A binder for this site on the echinoidin-like protein from Diadema has to engage a surface built from loops, a helix and short pieces of strand, where nonpolar side chains lie among charged and polar groups. The chemical problem is to cover the nonpolar parts without cutting polar groups off from water and leaving them unpaired. All structures and binding effects described here come from computation rather than measurement.

Target sequence: MKLTIAFLVVLASYMAVGGQAYGCCPQYWTGFHGSCYRLFLAKKNWQEAENHCVRLGGHLTSVTSEAENDFLYNFWRDTFKTPSGWGFWIGYNDIRTERAWVWSDHSTLRAPYTKWRKNQPDNYKGSQNCGRMWYTGTTSDTARDWDDCSCGYLGNYICKLTF

Starting binder, a 122-residue nanobody: QVQLQESGGGLVQPGGSLTLSCAASGYTDRITAVGWFRQAPGKENEGVAAIFIAVDYKTYADSVKGRFTISRDNAKDTVYLRMNSLKPEDTAIYYCASRVMSPDGTHLDEYWGQGTQVTVSS

A model of the two together, with the target as the first chain:
């Protein structure tokens, strides 16, 4: 009885939000705080991943807050029952101008959010120009943080539709 | 390149309706999204509504949900914003913007119309 009431209240609240039909994400996309995200299991280099997101009308995901970072990490982790350590591409890159990191979706932050792993980005020999979020599984300090990586590696990726 | 031409703005009483049009010309087959934005005096530009074409998805700012409807006439390369139950707070210059995929598919370019004034006043 109590669980049935709580379930109906939650369902009614969910249906009331969805009662306008717009504001839900497209089929196969996951919503978070007004944006829509989709993880792709195909492995692509950074540019091919970005091109795919662009064809869908979006970009490789930006990360504009700790809450968004946590969501993306959990979203990726929960798709894989045994996540690899490599993680997934994000839209942060310095391809156009070395050491001038930008989001491919051109998102602008008054106080830019970053979650670089300690001593990253290192820009080693100019071969690491693209960002990824990764998971070691071995320490909390390396969970949910970013690394710069050669843009040519093949990886999973998350597209974001931005308004 | 893509050119955008807005029309349909004007003066309307509170509770009234207007429909804005955004006609696109040029290389329109690479348009991936079209949005309406507005800027009221002394305020920042804000998104109002958008269509993402490839995924057939429409989205709205919370302030206009249930009152505004975005739609597209693919045959005429025209996007509409039907605005119902207008409020004085909806007074602004309304801009159409498009996101256009580059010919090589590597990035999105952004094109803006000139804006059309909507005034809601009794």
């Amino acid at each position: 009885m109590k669980l049935t009431i709580a379930f109906l209240v939650v369902l009614a609240s969910y249906m009331a939000v969805g009662g306008q039909a717009y504001g839900c994400c497209p089929q196969y996309w996951t919503g978070f705080h007004g944006s829509c995200y989709r993880l792709f299991l195909a492995k692509k280099n950074w540019q091919e991943a970005e091109n795919h997101c662009v064809r869908l009308g979006g970009h490789l995901t930006s990360v504009t807050s700790e809450a968004e970072n946590d969501f993306l990490y959990n979203f990726w982790r929960d798709t894989f029952k045994t996540p690899s350590g490599w993680g997934f591409w994000i839209g942060y890159n310095d391809i156009r101008t070395e050491r001038a990191w930008v989001w491919s979706d051109h998102s602008t932050l008054r106080a830019p959010y970053t979650k670089w792993r300690k001593n990253q980005p290192d820009n080693y020999k100019g071969s690491q120009n693209c960002g990824r979020m990764w998971y070691t599984g071995t320490t909390s300090d390396t969970a949910r943080d970013w690394d710069d990586c050669s843009c040519g590696y093949l990886g999973n990726y998350i597209c974001k539709l931005t308004f | 390149q893509v050119q955008l031409q807005e029309s349909g703005g004007g003066l309307v009483q509170p509770g009234g309706s207007l429909t804005l049009s955004c006609a696109a010309s040029g290389y329109t087959d690479r348009i991936t999204a079209v949005g309406w934005f507005r800027q009221a005096p002394g305020k920042e530009n804000e998104g109002v509504a958008a269509i993402f074409i490839a995924v057939d998805y429409k989205t709205y700012a919370d302030s206009v949900k249930g009152r505004f409807t975005i739609s597209r006439d693919n045959a005429k390369d025209t996007v509409y914003l039907r605005m119902n139950s207008l409020k004085p707070e909806d007074t602004a210059i309304y801009y159409c913007a498009s996101r256009v995929m580059s010919p090589d598919g590597t990035h999105l370019d952004e094109y803006w119309g000139q804006g059309t004034q909507v005034t809601v006043s009794s």

Residues are numbered sequentially along each chain, not by an antibody scheme. Each variant is made from the best design so far, called the parent, and is compared with it.

## Variant 1: R99G

R99G removes a CDR3 arginine that hydrogen bonds to the backbone of target T162. Predicted affinity falls, and the edit is dropped. The variant has no reliable binding pose, so the cause is uncertain: glycine may cost both the side-chain contact and some of the loop's rigidity.

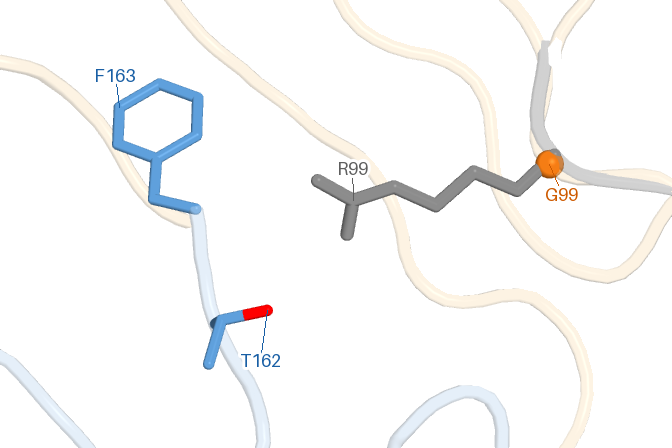
R99G is overlaid on the parent's pose near target T162 and F163, with the old side chain in gray, the new residue in orange and the target in blue. Only one of the repeated predictions is pictured each time, with dashes for its possible hydrogen bonds; a bond that most other predictions lack is treated as absent in the text.

## Variant 2: L108I

In CDR3, L108 rests against target V54 and H59, and L108I exchanges it for its isomer. The edit is predicted to be harmful, so leucine stays. No dependable model of the new contacts emerges. Because isoleucine is similarly nonpolar but branches closer to the backbone, shape is the likely cause.

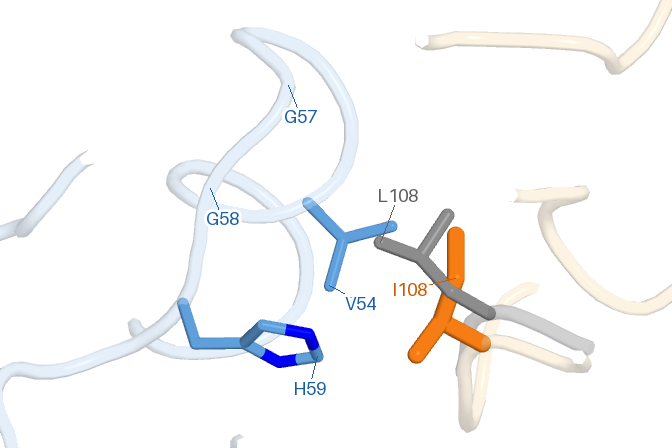
L108I is shown with target V54, G57, G58 and H59.

## Variant 3: A50P

A50P replaces a CDR2 alanine that touches F163, the target's last residue. The change is predicted to be neutral and is not kept. Proline still meets F163 and binder A33 joins it there, while binder Y60 leaves target Y22 and binder R99 loses its bond to target T162. These gains and losses may roughly cancel.

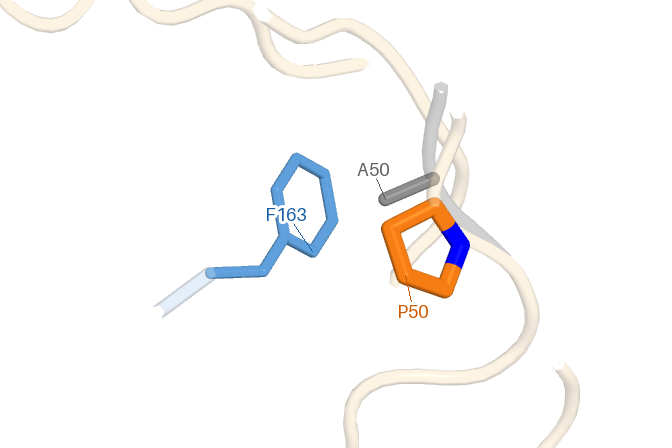
A50P is shown beside target F163.

## Variant 4: A54D

A54D puts a carboxylate in CDR2, where alanine lies against target L56. This is expected to hurt, and the parent stands. The variant cannot be placed with confidence, but a charge beside leucine would plausibly lose water without gaining a partner.

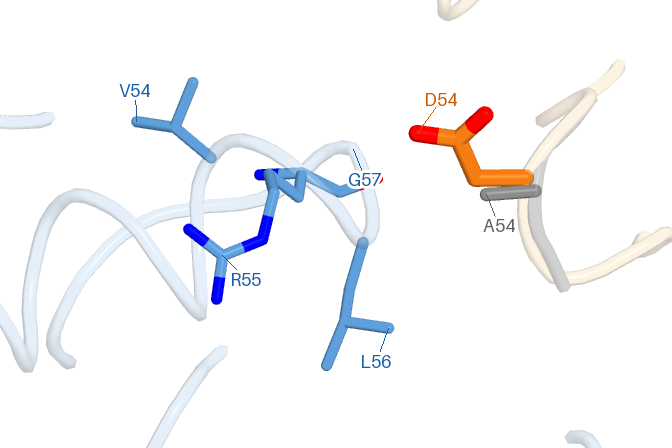
A54D is overlaid on the parent's pose near target V54, R55, L56 and G57.

## Variant 5: A50E

A50E swaps the alanine touching target F163 for glutamate. Predicted affinity decreases sharply, so alanine remains. No trustworthy pose is found. Since proline is tolerated here, the position probably suits compact nonpolar residues, and glutamate may be too long, too polar or both.

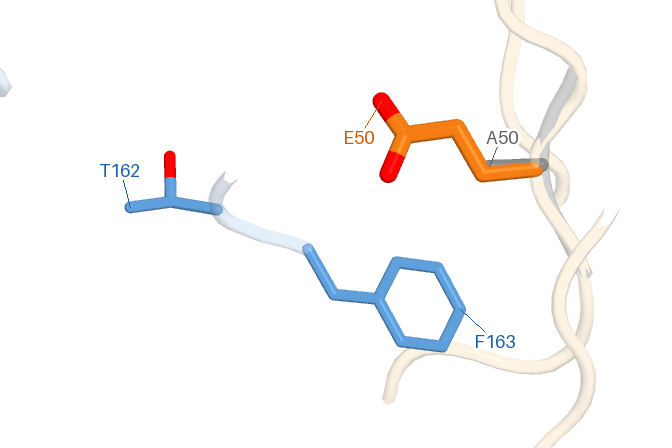
A50E is overlaid on the parent's pose beside target T162 and F163.

## Variant 6: G105S

G105S adds a small polar side chain to a CDR3 glycine that only grazes target N51 and V54. The edit is predicted to be harmless, but brings no gain and is set aside. Serine brushes the same residues and target R55, and binder Y60 loses contact with target Y22. The position seems too peripheral for so small a change to matter.

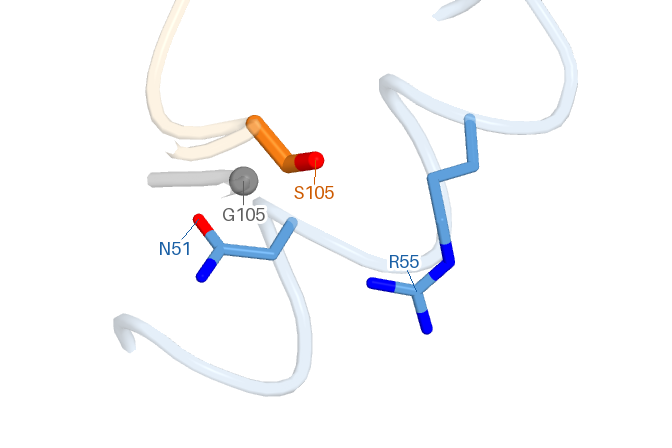
G105S is shown with target N51 and R55.

## Variant 7: A33V

A33V enlarges a CDR1 alanine that has no consistent target contact. Predicted affinity rises, and this variant becomes the parent. Valine reaches target G57, which binder F52 now also touches. Glycine leaves the target backbone accessible, and the larger side chain probably fills spare room above it.

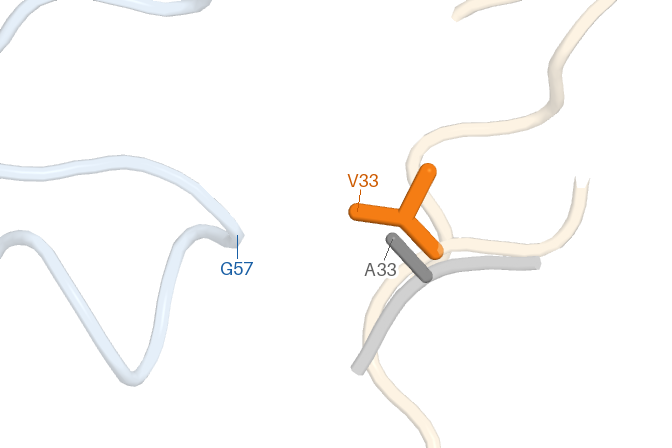
A33V is shown beside target G57.

## Variant 8: R99F/T106N/L108F

R99F/T106N/L108F alters three CDR3 residues. In the parent, R99 bonds to the backbone of target T162, T106 skims target Q47, N51 and V54, and L108 sits against V54. The combination is predicted to be strongly deleterious and is discarded. Its binding mode is unresolved. Two rigid rings might crowd the interface, but no single edit can be blamed.

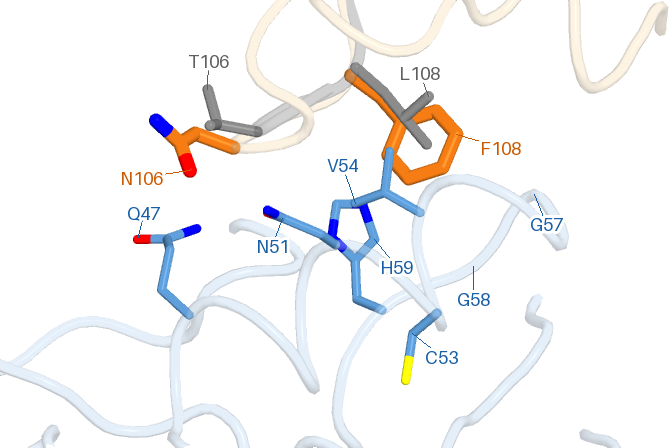
L108F and T106N are overlaid on the parent's pose near target residues including Q47, N51, V54 and H59.

## Variant 9: E110R

E110R reverses the charge of a CDR3 residue with no persistent partner on the target. The edit is predicted to be helpful and joins A33V in the parent. The new arginine hydrogen bonds to the backbone of target F163. Binder R99 moves its bond from target T162 to H59, and binder V55 leaves target L56. Because F163 ends the modelled chain, a positive residue may suit its terminal carboxylate better than a negative one.

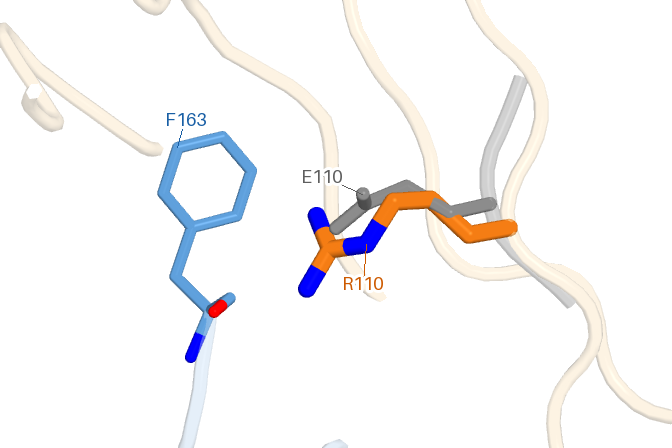
E110R is shown beside target F163.

## Variant 10: G35F/Y57P/T106S

G35F/Y57P/T106S changes all three CDRs. Binder G35 lightly touches target F163, as T106 does target Q47, E50, N51 and V54. Binder Y57 hydrogen bonds to the backbone of target C24 and lies across C24, C25, P26, C36 and L161. Predicted affinity falls steeply, and none of the edits is kept. There is no reliable pose to inspect. Losing the tyrosine's contacts is a plausible cause, though this variant does not separate it from the other changes.

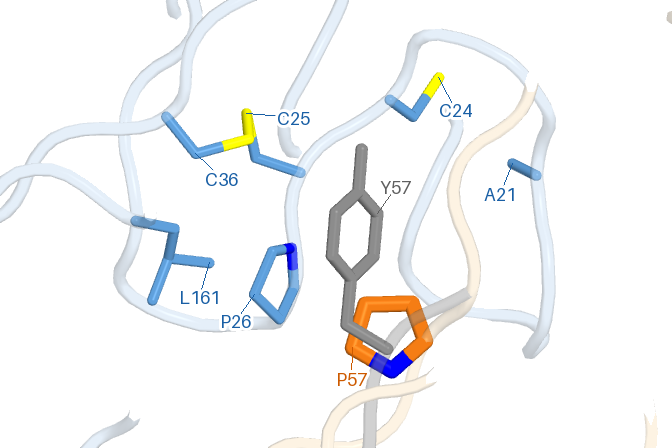
Y57P is overlaid on the parent's pose with target A21, C24, C25, P26, C36 and L161.

## Variant 11: R99S

R99S shortens the arginine that now bonds to target H59. Predicted affinity increases, and serine is carried forward. S99 sits against target F163, binder R110 trades its hydrogen bond to that residue for packing, and binder V55 regains target L56. The contrast with R99G may reflect context: with R110 present, a second arginine nearby could be redundant or crowded. Serine also leaves the backbone less flexible than glycine does.

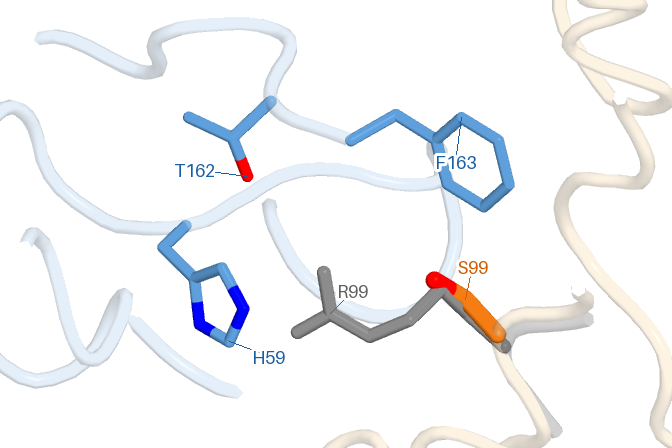
R99S is shown with target H59, T162 and F163.

## Variant 12: Y57L/A97I/S99M

Y57L/A97I/S99M introduces three nonpolar side chains. In the parent, Y57 bonds to target C24 and covers the patch around it, while in CDR3, A97 grazes target F163 and S99 rests on it. The set is expected to hurt badly, leaving the parent unchanged. The new contacts cannot be modelled with confidence. Loss of the tyrosine, crowding around F163 or both could be responsible.

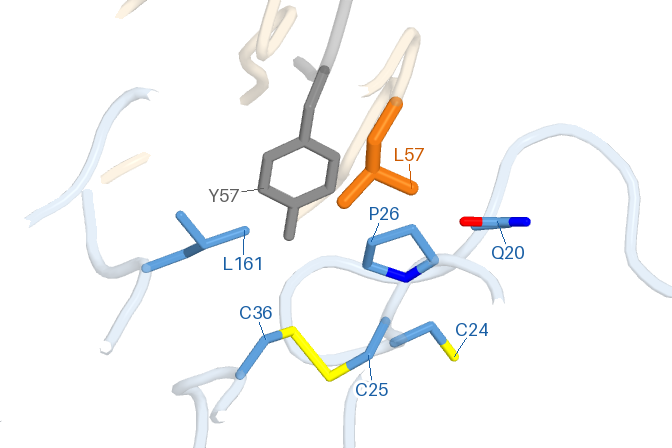
Y57L is shown with target Q20, C24, C25, P26, C36 and L161.

## Variant 13: G35N

G35N places an amide at the CDR1 glycine that just reaches target F163. The edit is predicted to be deleterious and is not retained. Asparagine itself makes only marginal contact. Binder V33, F52 and S99 all lose their packing against F163, although T59 gains some and R110 bonds to its backbone. The polar group seems to disturb the ring's surroundings while adding little of its own.

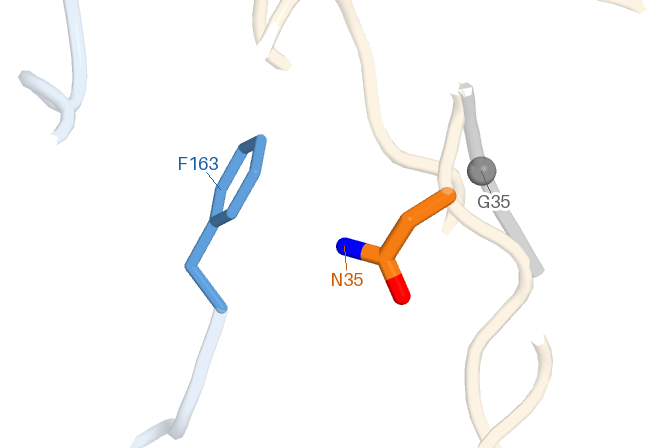
G35N is shown beside target F163, with the parent overlaid on the variant's pose.

## Variant 14: G35L/A54P/S99R

G35L/A54P/S99R replaces the glycine near target F163 and the alanine on target L56, and restores arginine where serine touches F163. Together the edits are predicted to be beneficial, and all three enter the parent.

The binder shifts on the target. L35 lies against F163, P54 spans target R55, L56 and G57, and R99 again bonds to the backbone of target T162. Elsewhere, framework E44 of the binder forms a salt bridge with target R110, the binder's own R110 bonds to the backbone of target D105, and binder T59 meets F163. Binder V33 and F52 leave F163, and Y57 leaves target L161. Fuller nonpolar packing and the new polar pairs probably outweigh these losses, but the gain cannot be assigned to any one edit.

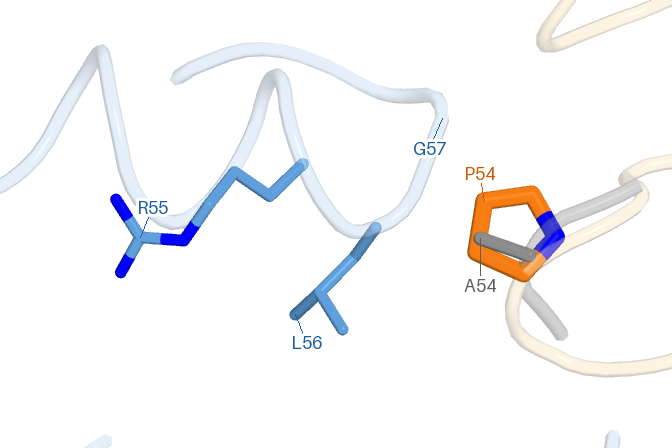
A54P is shown with target R55, L56 and G57.

## Variant 15: Y57L

Y57L alone replaces the CDR2 tyrosine that bonds to the backbone of target C24 and covers C24, C25, P26 and C36. It is predicted to be very harmful, so tyrosine stays. No credible pose results. Leucine lacks both the flat ring and the hydroxyl, which suggests that nonpolar character is not enough here. The same loss could account for variant 12, although its parent differs.

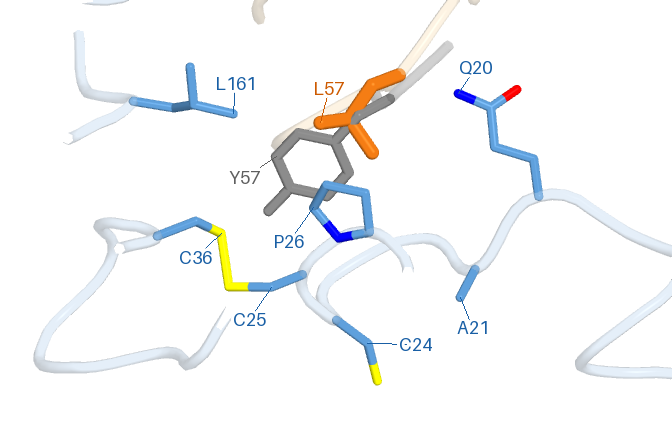
Y57L is overlaid on the parent's pose near target residues including C24, C25, P26 and C36.

## The resulting design

The best design is variant 14, which carries A33V/G35L/A54P/E110R relative to the start, with position 99 back at arginine. Its predicted affinity is far higher than the starting binder's, and its interface is modelled with confidence.

Final sequence: QVQLQESGGGLVQPGGSLTLSCAASGYTDRITVVLWFRQAPGKENEGVAAIFIPVDYKTYADSVKGRFTISRDNAKDTVYLRMNSLKPEDTAIYYCASRVMSPDGTHLDRYWGQGTQVTVSS

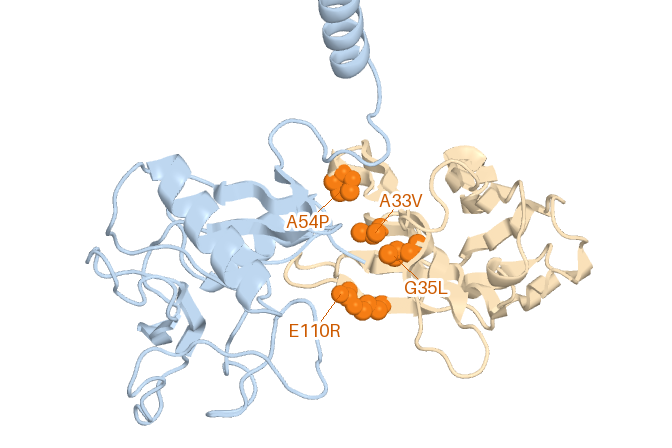
The final complex is shown with the target in pale blue, the binder in pale orange and the side chains that differ from the start as orange spheres.

## What this target wants from a binder

The predictions favor a tyrosine at binder position 57, covering the target's cysteine and proline patch and bonding to the C24 backbone. They also favor a largely nonpolar enclosure for target F163, formed by binder L35, F37, T59 and a compact residue at 50. Along target V54 to H59, the preferred surface is again nonpolar: valine at binder position 33 and leucine at 108, accompanied by P54, V55 and M101. Support for L35 and P54 comes only from a combined edit.

Among polar residues, the predictions prefer arginine to glutamate at binder position 110, and the best pose includes a salt bridge from binder E44. Position 99 takes arginine or serine, depending on the surrounding residues. The computed outcomes argue against acidic side chains at binder positions 50 and 54, asparagine at 35, glycine at 99, isoleucine at 108 and giving up the tyrosine at 57.